# Mutants of a minibinder against the ABHD8 hydrolase domain

Target, the AB hydrolase-1 domain of Macaca fascicularis ABHD8: VLFFIHGVGGSLAIWKEQLDFFVRLGYEVVAPDLAGHGASSAPQVAAAYTFYALAEDMRAIFKRYAKKRNVLIGHSYGVSFCTFLAHEYPDLVHKVIMINGGG

Starting minibinder, 92 residues: WIIHSINANEDGLPGQIVVYNAEKDKQMILELELGVSEDEKRILRRHSALLHYRISWYMLENDVDNVESEETKERFKNAVYEIVRSVIAIGR

Predicted starting complex, target first:
């Protein structure tokens, strides 16, 4: 399963073409939105944006959809969540792709 | 597990690729000198998503298990350069 984890300030828009492309190739794809992204009404809950709270959300999604072999693809801040999951579940994570470019 | 990292240079473009094999505790570092003009840099930044998408696909399709081989390094580097040229051509 390919997990696409965007960074803070990113959105699914940066992954849309990649998601469609990889789905057409037969990959199983999961691309969660981080809490508070795309919403204008949630700035009062700063604790929801802490790394730990976001990391727990990502862990729950990973555990729900993970199969035997999974690839994590992270962009910018999303890379931190990918390394978190790879260290927590080393037997389930096959590859981590880290994108640190502009975006 | 294997880590593929695409690190940006001072211009915000791919300047380095690191491949780390956690099981062997070995890594390969590829320094990229894209050799592109200022106009080409603007094109690449404008189409950054396409650039990263193409590089990510290459990484998914190609297992680079032998991170110590110069042959493997050269193949990977050449593939990235071809992807860069392709994105520039599309963006013109």
């Amino acid at each position: 399963v390919l997990f696409f984890i965007h960074g803070v300030g990113g959105s699914l828009a940066i992954w849309k073409e990649q998601l469609d492309f990889f789905v057409r190739l037969g990959y199983e794809v999961v691309a969660p939105d981080l809490a508070g992204h795309g919403a204008s009404s949630a700035p009062q809950v700063a604790a929801a944006y802490t790394f730990y709270a976001l990391a727990e959300d990502m862990r729950a999604i990973f555990k729900r959809y993970a199969k035997k072999r999974n690839v994590l693809i992270g962009h910018s801040y999303g890379v931190s969540f990918c390394t978190f999951l790879a260290h927590e579940y080393p037997d389930l994570v096959h590859k981590v792709i880290m994108i640190n470019g502009g975006g | 597990w294997i880590i593929h990292s695409i690190n940006a240079n001072e211009d915000g473009l791919p300047g380095q690729i690191v491949v780390y094999n956690a099981e062997k505790d070995k890594q390969m570092i590829l320094e990229l000198e894209l050799g592109v003009s200022e106009d080409e840099k603007r094109i690449l930044r404008r189409h950054s998503a396409l650039l990263h998408y193409r590089i990510s696909w290459y990484m998914l399709e190609n297992d680079v298990d032998n991170v110590e081989s110069e042959e493997t390094k050269e193949r990977f580097k050449n593939a990235v350069y071809e992807i860069v040229r392709s994105v520039i051509a599309i963006g013109r």

The target site combined a helical face bearing Q18, F21, F22 and L25, the adjoining loop residue Y27, and largely hydrophobic strands, including K95 to I99. All structures and outcomes described here were computed, and none came from an assay. The starting design, which was the initial lead, could not be placed reliably on the target.

## 1. Positions 1 and 57

Changing the binder from W to H at position 1 and W to M at position 57 seemed to do nothing for predicted binding, which remained poor. With smaller side chains at the N-terminus and in the first helix, the binder still lacked a dependable placement, so no contacts could be interpreted. Neither mutation was kept.

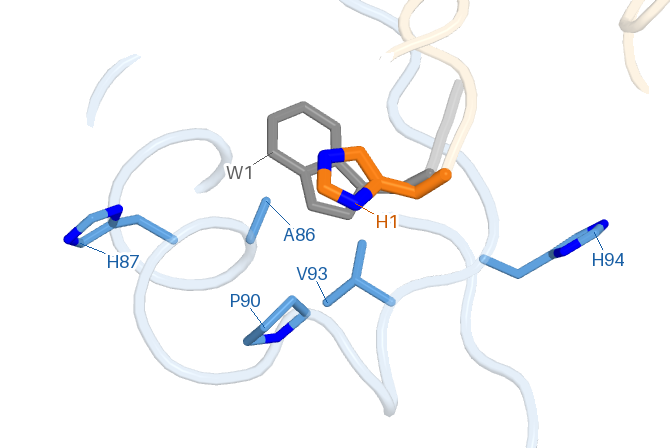
W to H at position 1, with the old side chain gray, the new one orange, and target residues including A86, P90 and H94 blue. Each close-up shows one of several predicted models, with close polar atoms joined by dashes; the text goes by what most predictions agree on, which may be fewer bonds.

## 2. Positions 5 and 6

The mutant with S to F at position 5 and I to G at position 6 was predicted to bind about as poorly as the current lead. The binder's first strand gained an aromatic ring and a flexible glycine, but its position on the target remained uncertain. The lead was unchanged.

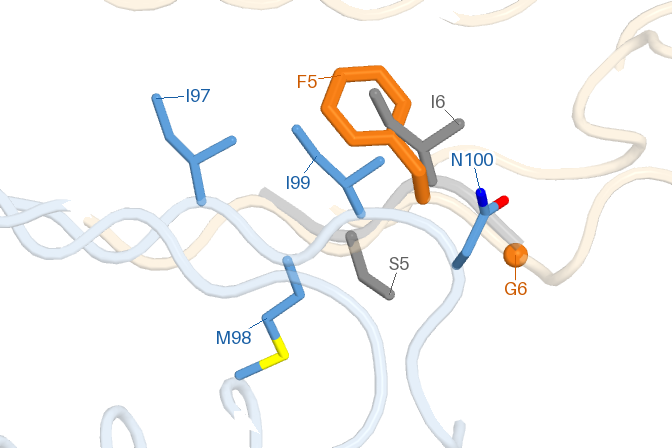
S to F at position 5 and I to G at position 6, with target residues I97 to N100.

## 3. Positions 12 and 59

In silico, G to L at position 12 and M to W at position 59 left affinity on par with the current lead. Extra hydrophobic bulk in a loop and the first helix produced no well-defined complex, and both mutations were dropped.

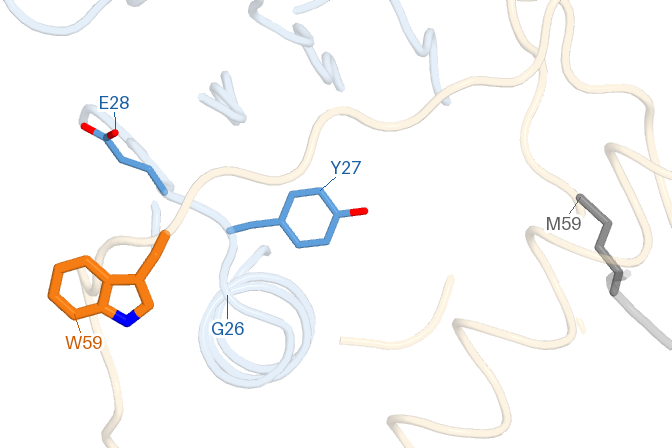
M to W at position 59, with the old binder overlaid on the new pose beside target G26, Y27 and E28.

## 4. Positions 56 and 57

Given S to I at position 56 and W to L at position 57, predicted binding rose sharply, and this mutant became the current lead. The binder's first helix, previously without assignable contacts, now set I56 against target F22, I73, I97 and I99, and L57 against target F21, F22 and L25.

Isoleucine plausibly suited this nonpolar surface better than a small polar serine, while leucine may have fitted more easily than tryptophan. The separate contributions were not resolved.

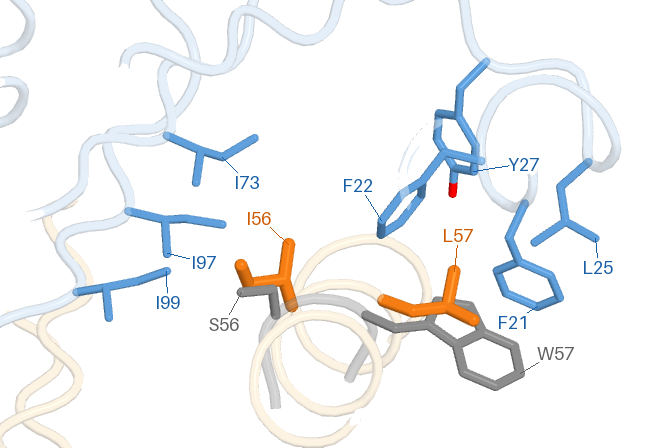
S to I at position 56 and W to L at position 57, with target F21, F22, L25, I73 and I97.

## 5. Positions 4 and 53

Changing H to V at position 4 and Y to S at position 53 seemed to help predicted binding, and both were carried forward. Binder V4 retained the backbone hydrogen bonds to target V96 and M98 and the contact with I97, but lost histidine's contact with K95. Valine favors strands and may have supported this pairing.

Binder Y53 had touched target F4, W15, Q18, L19 and F22, whereas S53 lay against F21 and F22. Binder A49 shifted from target W15 to E17, and binder R54 reached F21, suggesting that the helix had resettled. Either mutation could have supplied the gain.

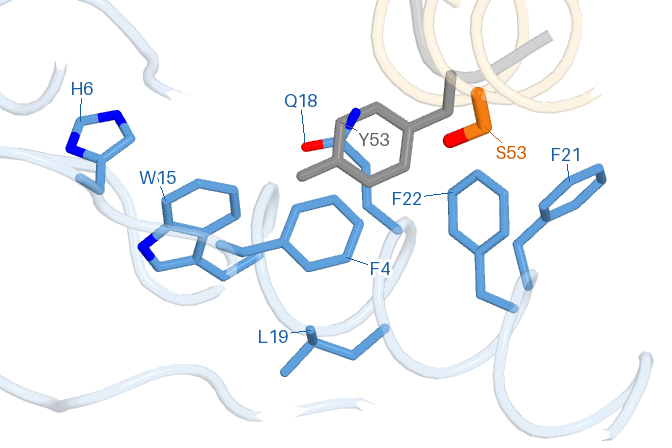
Y to S at position 53, with target F4, W15, Q18, F21 and F22.

## 6. Positions 5 and 54

The mutant with S to P at position 5 and R to G at position 54 was predicted to bind about as well as the current lead and was not kept. In the strand, S5 had only grazed target M98 and N100, and P5 grazed M98. In the helix, G54 lost arginine's contact with target F21. Proline and glycine often disturb secondary structure, but appeared to be tolerated here.

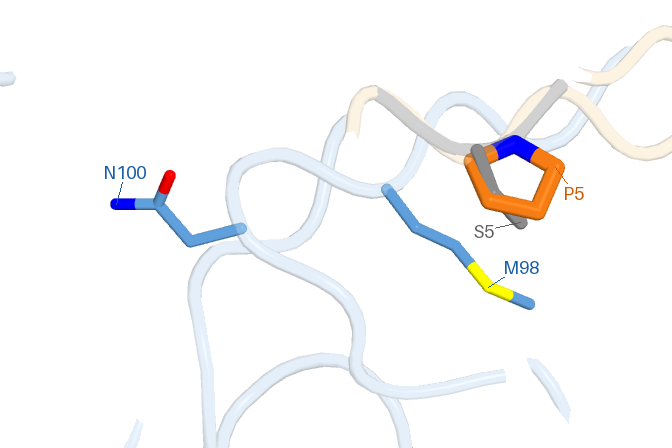
S to P at position 5, with target M98 and N100.

## 7. Positions 1 and 53

With W to H at position 1 and S to W at position 53, computed affinity was on par with the current lead, which stayed in place. Binder W1 had contacted target A86, P90 and V96, while H1 met P90 and H94. W53 retained contact with target F21 and F22, and also lay against Q18, hydrogen bonding to its backbone. A large ring could thus be accommodated at position 53, although the mutations may have offset each other.

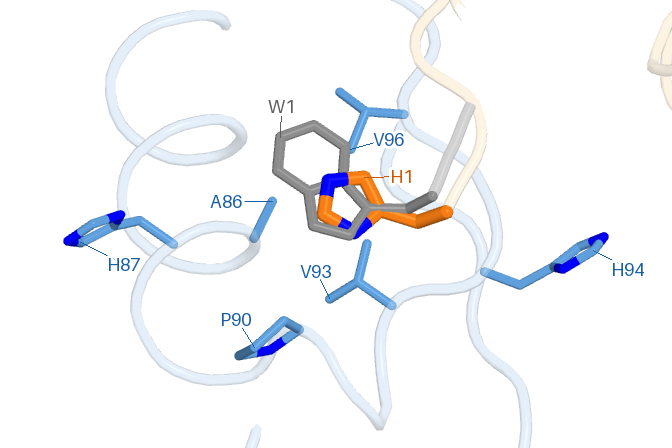
W to H at position 1, with target A86, P90, H94 and V96.

## 8. Position 65

Given D to E at position 65, modelled binding stayed level, and aspartate was retained. This binder loop residue lost its salt bridge to target K95, and the longer glutamate merely brushed H94. Either the bridge mattered little or new backbone hydrogen bonds, from binder A8 to target N100 and binder M59 to target K95, compensated.

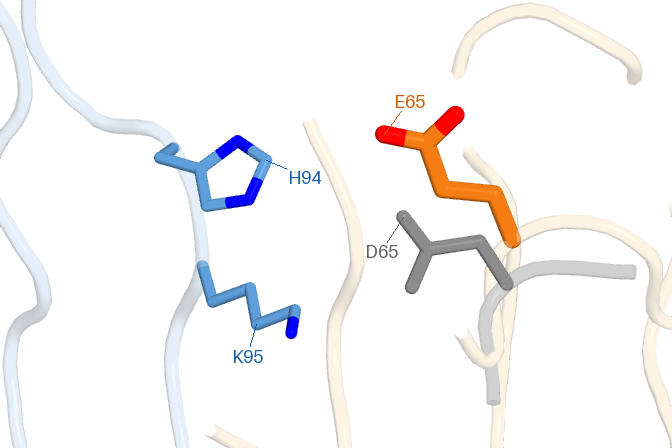
D to E at position 65, with target H94 and K95.

## 9. Position 52

Changing H to L at position 52 seemed to make no difference to predicted binding, and it was not adopted. Both side chains reached from the helix to target I99, so greater hydrophobicity brought no evident advantage. Elsewhere, binder I6 gained contact with target I99, while binder I2 lost its backbone hydrogen bond to H94.

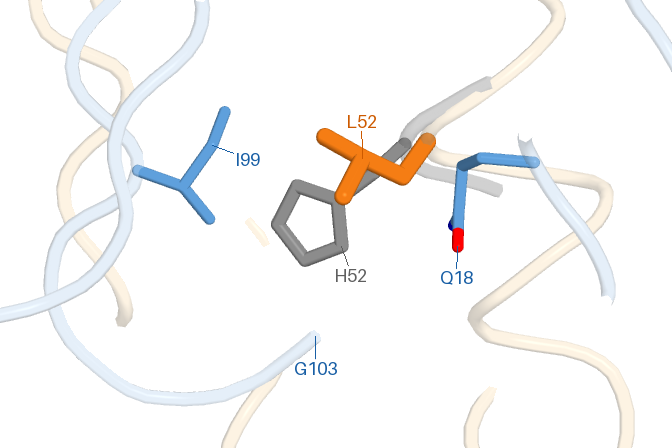
H to L at position 52, with target Q18, I99 and G103.

## 10. Positions 1 and 3

The mutant with W to M at position 1 and I to F at position 3 was predicted to bind better and became the current lead. Binder M1 kept the contacts with target A86 and P90 and exchanged V96 for V93. On the strand, I3 had touched only target M98, whereas F3 also covered A86 and V96.

Flexible methionine beside a broad ring may have filled this hydrophobic patch more fully, though neither mutation was tested alone. Binder E61 also gained a hydrogen bond to target Y27.

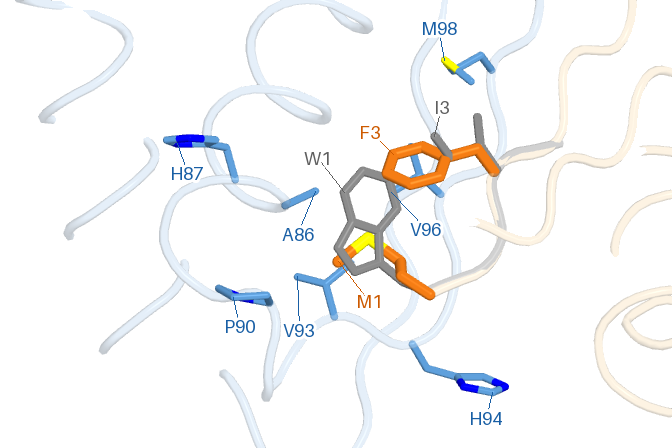
W to M at position 1 and I to F at position 3, with target A86, P90, V93, V96 and M98.

## 11. Position 59

In silico, M to I at position 59 improved affinity slightly over the current lead, and the mutation was carried forward. Both helix residues rested against target I97 and made a backbone hydrogen bond to K95. Binder I2 and V4 lost side-chain packing with target K95 and I97, respectively, so the contacts did not explain the small gain.

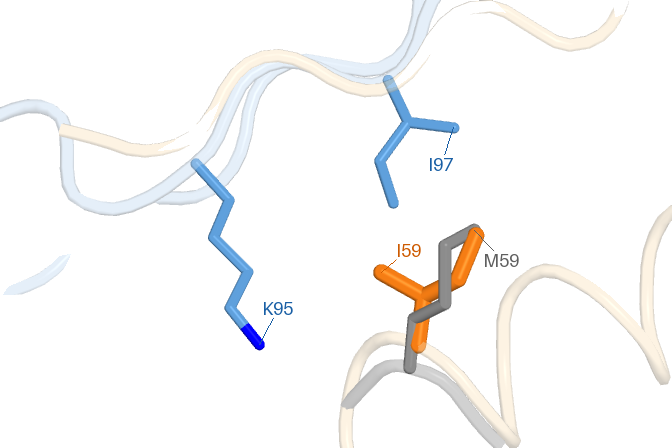
M to I at position 59, with target K95 and I97.

## 12. Positions 2 and 61

Given I to Q at position 2 and E to I at position 61, predicted binding stayed level, and neither was kept. Binder Q2 preserved backbone pairing with target V96, lost it with H94 and added a hydrogen bond to K95. In the helix, nonpolar I61 could not replace glutamate's hydrogen bond to target Y27 and only skimmed that residue. The gains and losses may have balanced.

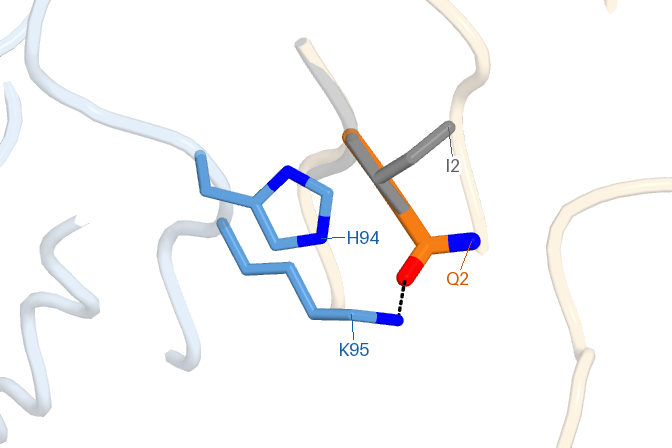
I to Q at position 2, with target H94 and K95.

## 13. Positions 2 and 56

Changing I to Q at position 2 and I to Y at position 56 seemed to leave modelled binding unaltered, so the current lead stood. Binder Q2 again paired with target V96 but not H94. Y56 kept isoleucine's contacts with target F22, I73 and I97, added F4 and I99, and hydrogen bonded to H75. However, binder H52 lost target I99 and binder S53 lost a hydrogen bond to Q18, perhaps cancelling any benefit.

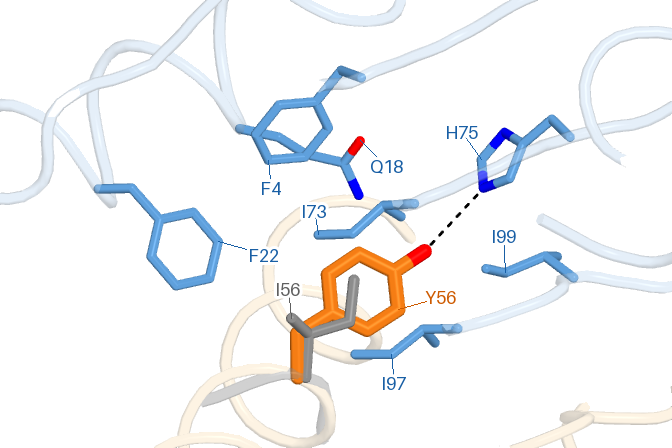
I to Y at position 56, with target F4, F22, I73, H75, I97 and I99.

## 14. Positions 5 and 6

The mutant with S to A at position 5 and I to Q at position 6 was expected to bind about as well as the current lead and was not retained. Binder A5 met target M98 more fully than serine had. Q6 preserved the hydrogen bonds to target M98 and N100, which ran between backbones and probably depended little on this side-chain exchange.

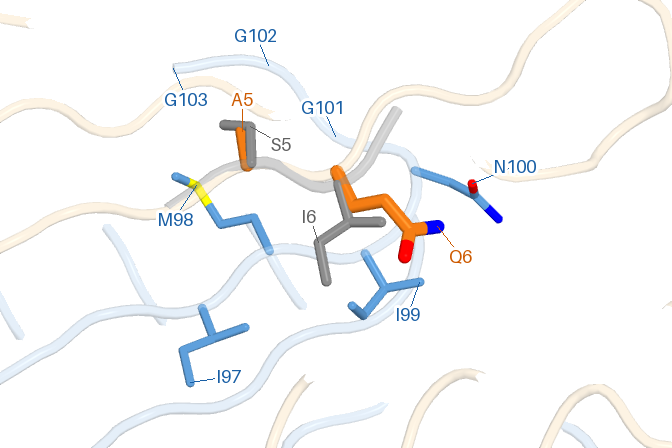
S to A at position 5 and I to Q at position 6, with target residues I97 to G103.

## Final design and target preferences

The best design overall was mutant 11: MIFVSINANEDGLPGQIVVYNAEKDKQMILELELGVSEDEKRILRRHSALLHSRIILYILENDVDNVESEETKERFKNAVYEIVRSVIAIGR

It differed from the start by carrying M1, F3, V4, S53, I56, L57 and I59. Its predicted binding was far better, and its interface was modelled with moderate confidence.

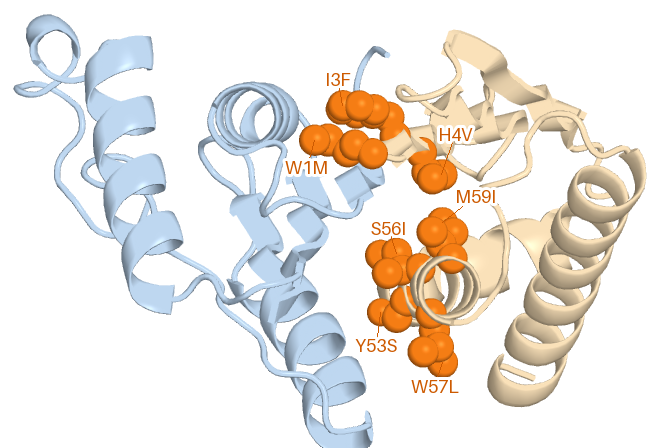
The final complex, with the target pale blue, the binder pale orange and side chains differing from the start as orange spheres.

The predictions favored a binder strand whose backbone, at positions 2, 4 and 6, paired with target H94, V96, M98 and N100. Strand-forming valine suited position 4, while positions 2 and 6 accepted glutamine. A flexible hydrophobic residue at position 1 together with an aromatic one at position 3 suited the patch around target A86 and V96.

They also favored a hydrophobic helix face. Binder I56 and L57 jointly gave the largest gain, covering the surface around target F22, with I59 against target I97 and L60 against L2, F22, Y27 and V71. Serine was compatible with position 53, but small size was not shown to be essential.

The main combination to avoid was S56 with W57 or M57, which never gave a reliable complex. Once the helix face was in place, mutants with a larger ring at position 53 or 56, or more hydrophobicity at 52 or 61, offered no further predicted benefit.